Engineer: The target is an OsmC family peroxiredoxin from Saprospirales.

Target sequence: MKITLKSGENLERFTASNKAGHSIQLSGDDSAVGPMQAVLMAAAGCSTIDIVMILKKMRQEVRHIEVEVEGTRREEIPRVYTDIHLHYKVYGKVKEKKMERAVALSLEKYCSVVLMLEKTAKISSSFSIDKDFVA

Starting minibinder sequence: GEPTVHADDGPRARRELRRLVRSTKRRLSRRASPRRARLYDQGEADIADVLGSSLREPGGSGAQSDVASAFEDFYAVVQR

Computed backbone of the complex, before any changes:
Amino acid sequence: MKITLKSGENLERFTASNKAGHSIQLSGDDSAVGPMQAVLMAAAGCSTIDIVMILKKMRQEVRHIEVEVEGTRREEIPRVYTDIHLHYKVYGKVKEKKMERAVALSLEKYCSVVLMLEKTAKISSSFSIDKDFVA
Amino acid sequence: GEPTVHADDGPRARRELRRLVRSTKRRLSRRASPRRARLYDQGEADIADVLGSSLREPGGSGAQSDVASAFEDFYAVVQR
């Protein structure tokens, strides 16, 4: 897997792209997503893809999902994450035990991003289910 | 009981599902690369558990096509 990162005139603003031409905007000056925020975004994306697929195989009706990820960084350099909490809010007809299994299976085995991060940060998770959601 | 998976989550239904998952894995693995076959091996138990969690619901049976689809989807997840 290979990505390319290029600056423009603002050397604190970057376009990061894959071979297919899909891109994200990153920055060091708050004009776009920060690099440490992008790490959390990758954890959210990677784990949510797993969870949605697993819930579908469990025949759960997932209509919508939102994920909030909060990272705590240590005070000294290097300011790595020490704690990362992922909160999954699923909307649809989803049973609590099946949501619990889907989250656990993703974070403990299938989510490569979280498994990399857990080498240096404590990973925790929670979820809520809104069964009355009508889109 | 019948040699099918039903809404009854008893030990027999789960054993029958595990046998179906294993036989489907073997069939898929014969035409797969060694690496892909090893990934199927690693996912087998999880696929059985995931599909088994829906045995008590309408349409919760683990048909051969549903099992094959689960192996393909789990493989796709680990490839991204």

Analyst: Every structure and binding outcome here is computed rather than measured.

Engineer: Quick check on the binder mutations Glu16Asn, Ser54Val and Arg80Lys together: gain, loss, or wash?

Analyst: A large predicted loss. In the starting binder, Arg80 hydrogen-bonds to the backbone of target Cys46, rests against Ile49 and forms a salt bridge with Asp50. Binder Ser54 meets target Met58 and Arg59, while Glu16 has no steady partner. The variant cannot be placed reliably, and no single mutation can take the blame.

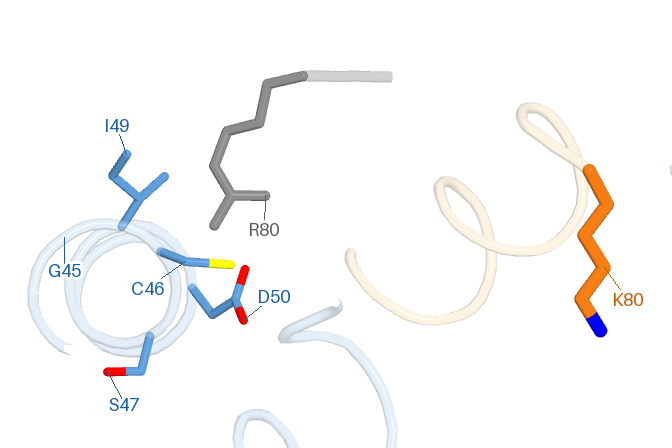
Arg80Lys overlaid on the starting pose, with the old side chain gray, the new one orange, and target residues including Cys46, Ile49 and Asp50 blue. Dashes in these pictures mark polar contacts in a single prediction; the text counts only contacts that most of the models share.

Engineer: What does Arg80Lys alone do to affinity?

Analyst: It sharply lowers predicted affinity, leaving no dependable pose. Lysine keeps the charge, so in this background the binder may rely on arginine's reach or broader hydrogen bonding.

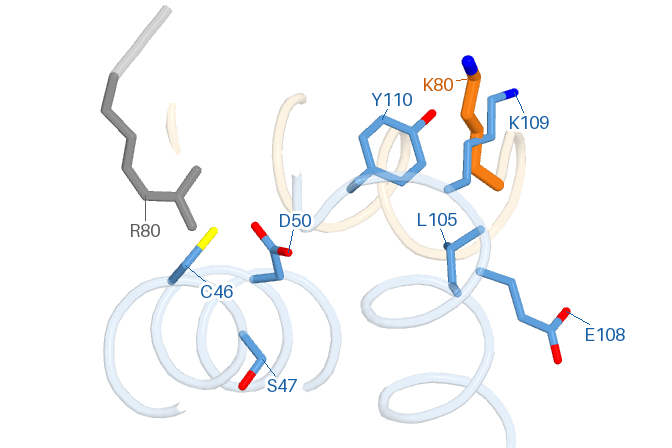
Arg80Lys overlaid on the starting pose, near target Cys46, Asp50 and Tyr110.

Engineer: Is Arg80Ala enhancing, neutral, or detrimental?

Analyst: Strongly detrimental in the prediction. The binding geometry is uncertain, but alanine cannot supply the salt bridge to target Asp50, a plausible cost.

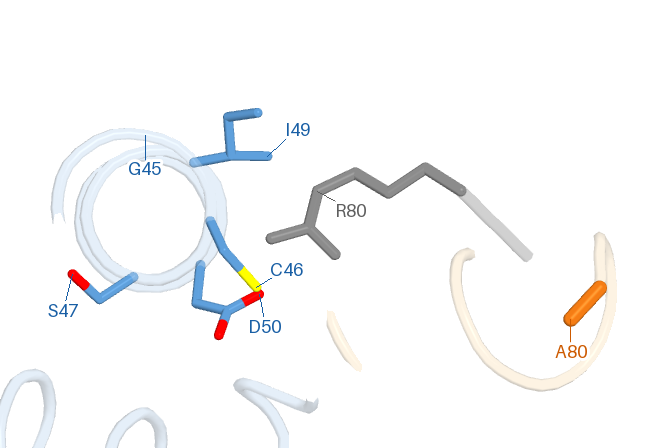
Arg80Ala overlaid on the starting pose, near target Cys46, Ile49 and Asp50.

Engineer: Classify Ala70Leu as affinity-enhancing, affinity-reducing, or neutral.

Analyst: Affinity-reducing, by a wide computed margin. Ala70, on the binder's third helix, lies against target Lys57. Leucine may be too bulky there, though no reliable pose confirms that. The starting design remains the incumbent, our best so far.

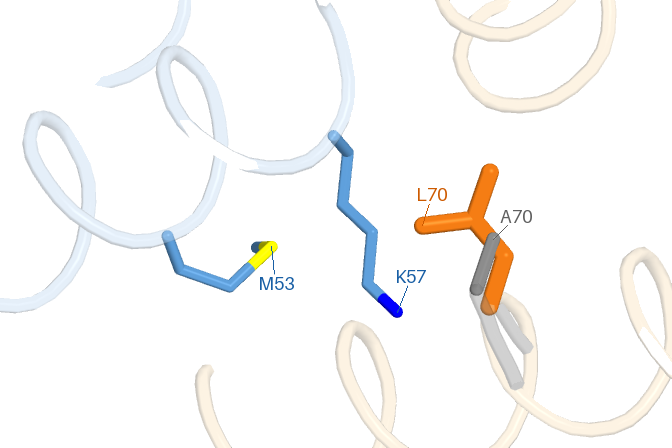
Ala70Leu beside target Met53 and Lys57.

Engineer: Estimate whether Gly43Met improves, impairs, or maintains binding.

Analyst: It is predicted to improve binding, and becomes the incumbent. Both residues only graze target Tyr110, so direct contact does not explain the gain. Methionine favors helices more than glycine and may steady the binder's second helix. Elsewhere, binder Glu57 gains contact with target Arg59.

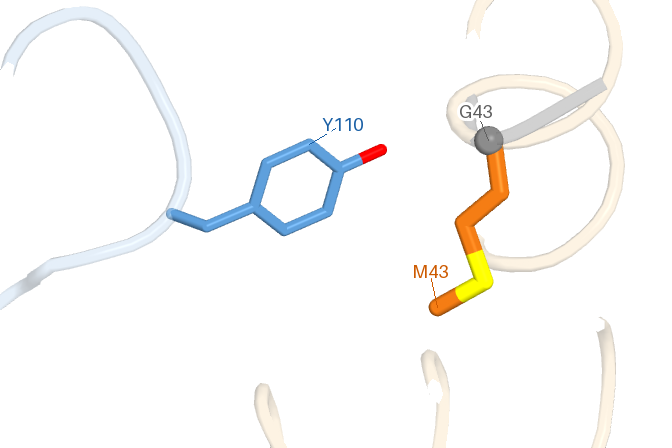
Gly43Met beside target Tyr110.

Engineer: Might Ser61Thr be expected to bind more poorly?

Analyst: No; predicted binding is similar. Either side chain on this binder strand only brushes target Arg59, so the extra methyl group seems to add little. The incumbent stays.

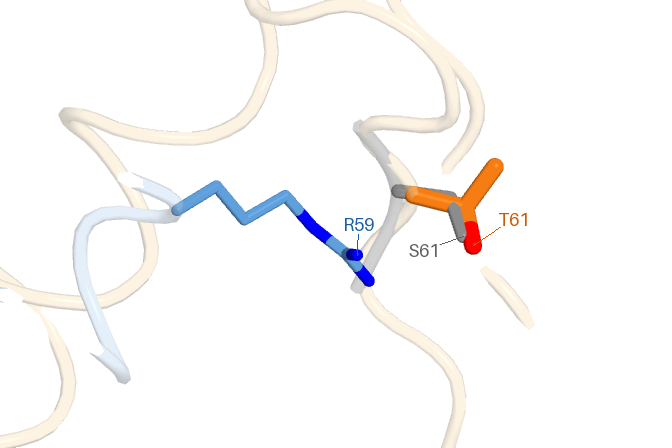
Ser61Thr beside target Arg59.

Engineer: Quick check on Phe74Val: gain, loss, or wash?

Analyst: A predicted loss. Phe74, on the binder's third helix, nestles against target Met53 and Tyr110. Valine keeps both partners but probably fills the hydrophobic space less fully.

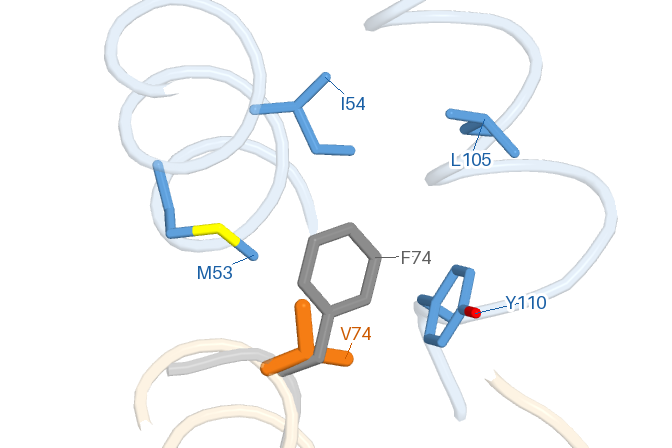
Phe74Val among target Met53, Ile54, Leu105 and Tyr110.

Engineer: What do Asp49Gln, Glu57Tyr and Phe74Val do to affinity?

Analyst: They greatly lower predicted affinity. Binder position 49 trades its salt bridge with target Arg101 for a hydrogen bond and packing. In the binder loop, Tyr57 loses glutamate's bridges to target Lys95 and Lys98 and its contact with Arg59. Val74 still meets target Met53 and Tyr110. The drop exceeds that of Phe74Val alone, suggesting that one or both acids matter.

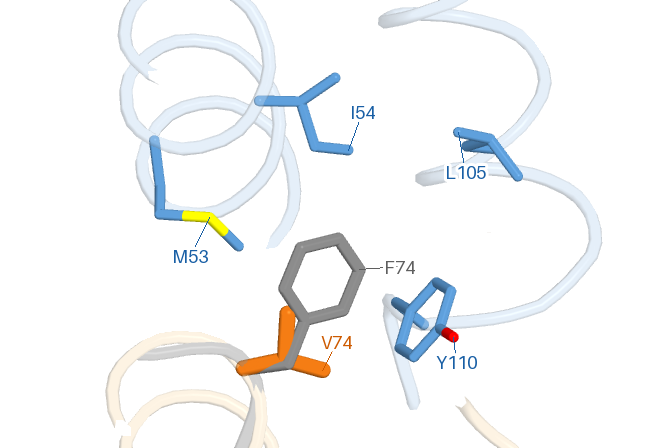
Phe74Val with target Met53, Ile54, Leu105 and Tyr110.

Engineer: Classify the combined effect of Asp66Pro, Phe74Gln and Val78Ile: enhancing, neutral, or detrimental?

Analyst: Predicted to be severely detrimental, with no trustworthy pose. In the incumbent, Asp66 pairs with target Arg59, while Phe74 and Val78 both touch target Tyr110. Proline removes a charge and may disturb the helix, glutamine puts a polar group at a hydrophobic patch, and isoleucine adds bulk. Any could contribute.

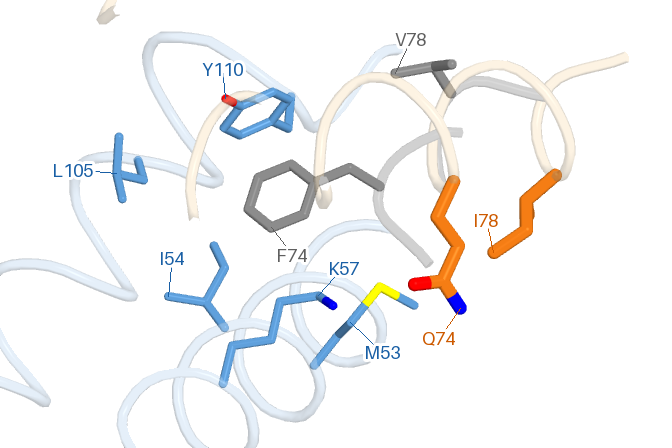
Phe74Gln and Val78Ile near target Met53, Leu105 and Tyr110.

Engineer: Is the variant with Asp66Pro, Phe74Tyr and Val78Ile affinity-enhancing, affinity-reducing, or neutral?

Analyst: Strongly affinity-reducing, as modelled, and its placement is again unresolved. An aromatic ring at binder position 74 does not rescue the combination, though tyrosine's hydroxyl could carry its own cost.

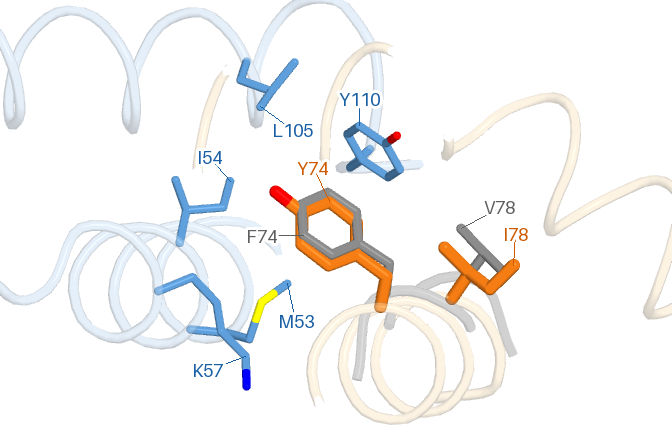
Phe74Tyr and Val78Ile near target Met53, Leu105 and Tyr110.

Engineer: Estimate whether Ser54Ala, Asp66Glu and Phe74Ala together improve, impair, or maintain binding.

Analyst: They are expected to impair it badly. Losing the ring against target Met53 and Tyr110 fits the Phe74Val result. However, the other mutations both alter partners of target Arg59, and no convincing complex emerges, so the cause stays open.

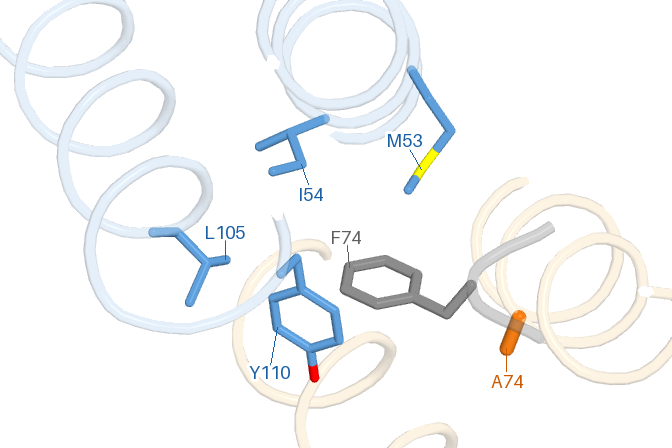
Phe74Ala overlaid on the incumbent's pose, near target Met53, Leu105 and Tyr110.

Engineer: Might Arg80Ala bind more poorly, now on the Gly43Met background?

Analyst: Yes, much poorer binding is expected, with no settled pose. This incumbent's Arg80 has only target Ile49 as a steady partner, so its contacts alone hardly explain so large a drop.

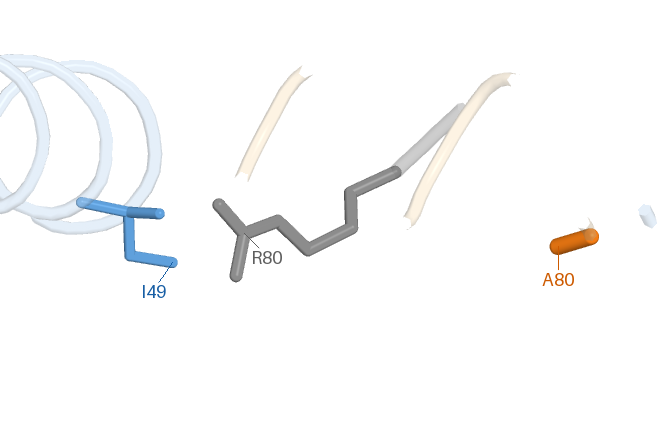
Arg80Ala overlaid on the incumbent's pose, beside target Ile49.

Engineer: Quick check on Gly60Glu, Gly62Val and Arg80Lys: gain, loss, or wash?

Analyst: A large predicted gain, and all three enter the incumbent. Binder Glu60 forms a salt bridge with target Arg59, which glycine only skimmed, and Val62 makes a faint new contact there. Binder Lys80 keeps target Ile49 and adds contact with Cys46, a salt bridge with Asp50 and a hydrogen bond to the Tyr110 backbone. Binder Ser53, Ser54 and Glu57 lose contacts with target Lys98, Met58 and Arg59, respectively.

Arg80Lys alone hurts the starting design, so its effect may depend on context, perhaps on Glu60 helping to hold the binder in place. This trial cannot divide the credit.

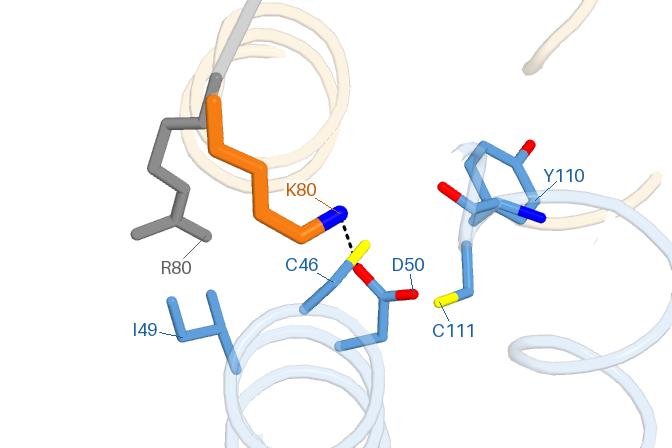
Arg80Lys among target Cys46, Ile49, Asp50 and Tyr110.

Engineer: What do Asp49Glu, Ser69Trp and Asp73Trp do to affinity?

Analyst: They lower predicted affinity steeply. Binder Glu49 retains the bridge to target Arg101. The tryptophans, however, give up Ser69's hydrogen bond and Asp73's salt bridge to target Lys57, although Trp73 still lies against it and Met53. Binder Val50 and Ala70 lose target Ile54 and Lys57, respectively, while Val77 gains target Tyr110. The bulky rings may shift how the helices sit.

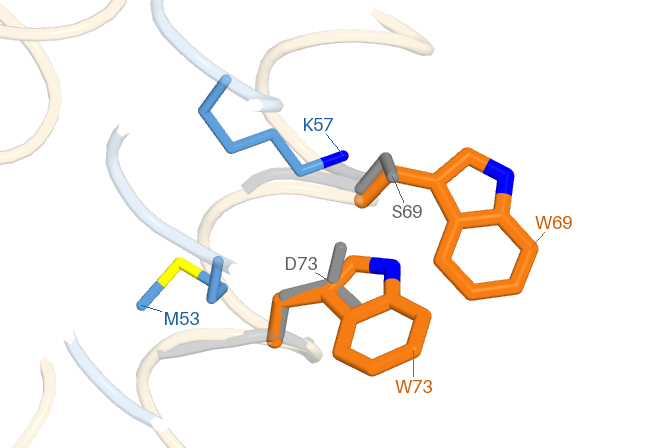
Asp73Trp and Ser69Trp beside target Met53 and Lys57.

Engineer: Classify Asp46Leu, Ser69Asp and Lys80Arg together: enhancing, neutral, or detrimental?

Analyst: Highly detrimental to computed affinity. Binder Leu46 still touches target Leu105 and Tyr110, but loses aspartate's salt bridge to Lys109 and hydrogen bond to Tyr110. Binder Asp69 lacks serine's hydrogen bond to target Lys57. Arg80 keeps the bridge to target Asp50, with its hydrogen bond moving from the Tyr110 backbone to that of Cys46. Other contacts come and go, but the lost polar bonds at binder positions 46 and 69 are plausible causes.

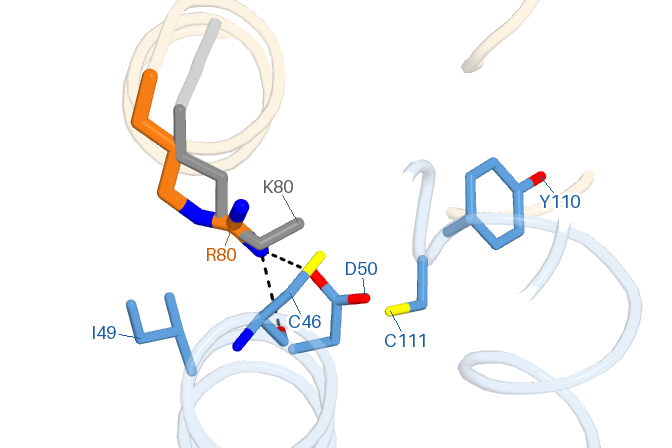
Lys80Arg among target Cys46, Ile49, Asp50 and Tyr110.

Engineer: Is the variant with Ser54Val, Arg56Glu and Val77Leu affinity-enhancing, affinity-reducing, or neutral?

Analyst: Affinity-enhancing in the prediction, so it becomes the incumbent. Binder Val54 adds target Met58 to serine's contact with Arg59. Leu77 reaches target Ile49 and Asp50 as well as Met53, valine's only partner. Binder Arg56 has no steady contact and Glu56 only grazes target Lys98, though an acid may suit that basic neighborhood. Binder Ser53 regains its backbone hydrogen bond to target Lys98, while Ala70 loses target Lys57. Fuller packing may explain the gain, but no mutation is isolated.

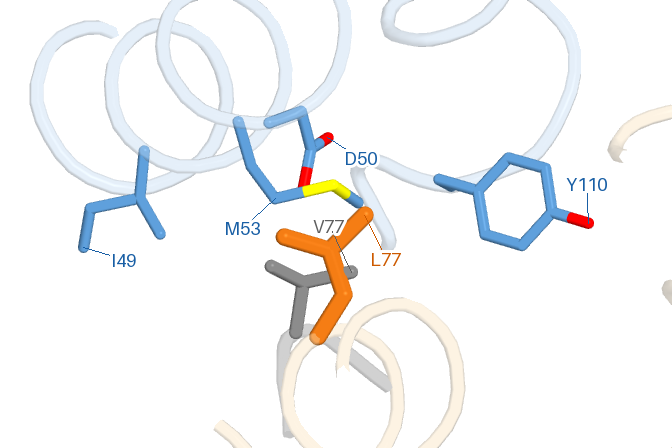
Val77Leu among target Ile49, Asp50, Met53 and Tyr110.

Engineer: Estimate whether Asp8Glu, Ala63Ser and Asp73Gly improve, impair, or maintain binding.

Analyst: They are predicted to maintain it, and the incumbent stays. Binder positions 8 and 63 have no steady target contact before or after. Gly73 loses the salt bridge to target Lys57 and most contact with Met53. The contacts do not explain this tolerance, which suggests Asp73 is dispensable here.

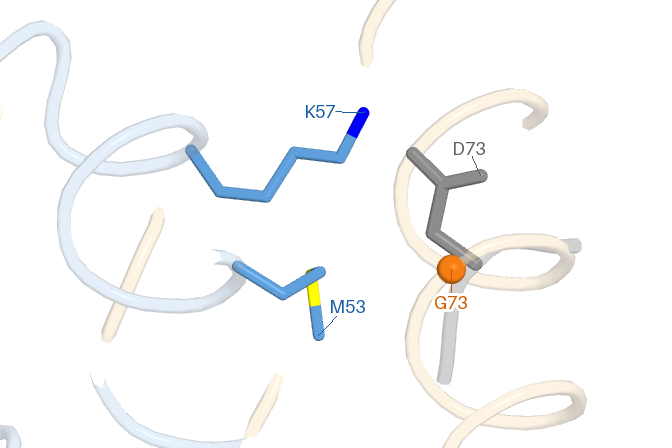
Asp73Gly beside target Met53 and Lys57.

Engineer: Which design comes out best overall?

Analyst: The incumbent carrying Gly43Met, Ser54Val, Arg56Glu, Gly60Glu, Gly62Val, Val77Leu and Arg80Lys, which is predicted to bind far better than the start.

Its sequence: GEPTVHADDGPRARRELRRLVRSTKRRLSRRASPRRARLYDQMEADIADVLGSVLEEPGESVAQSDVASAFEDFYALVQK

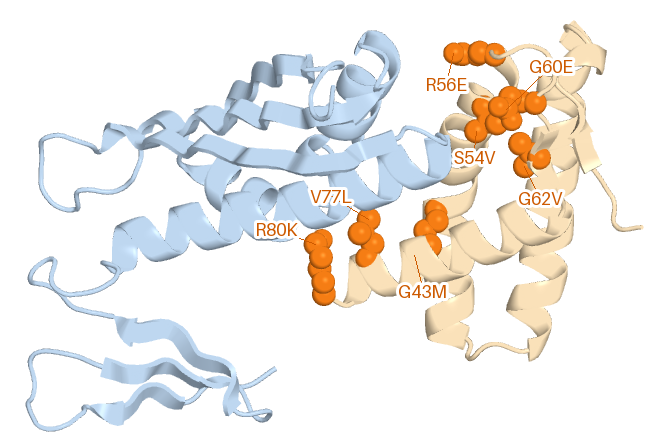
The whole final complex, with the target pale blue, the binder pale orange, and side chains that differ from the start as orange spheres.

Engineer: What does this target want from a binder?

Analyst: The predictions favor a hydrophobic center bordered by acids. Binder Val50, Val54, Phe74, Leu77 and Val78 cover target Ile49, Met53, Ile54, Met58, Leu105 and Tyr110, with the clearest evidence for a large side chain at 74. Around them, binder Asp46 pairs with target Lys109, Asp49 with Arg101, Glu57 with Lys95 and Lys98, and Glu60 and Asp66 with Arg59, though support for these acids comes from combined mutations.

They also favor methionine over glycine at binder position 43, and a long, positive side chain at 80 near target Asp50: arginine in the starting background, lysine in the final one. They argue against shrinking binder positions 74 or 80 and against leucine at 70. Less directly, they warn against removing the acids at 46, 49, 57 and 66, or crowding target Lys57 with tryptophans at binder positions 69 and 73.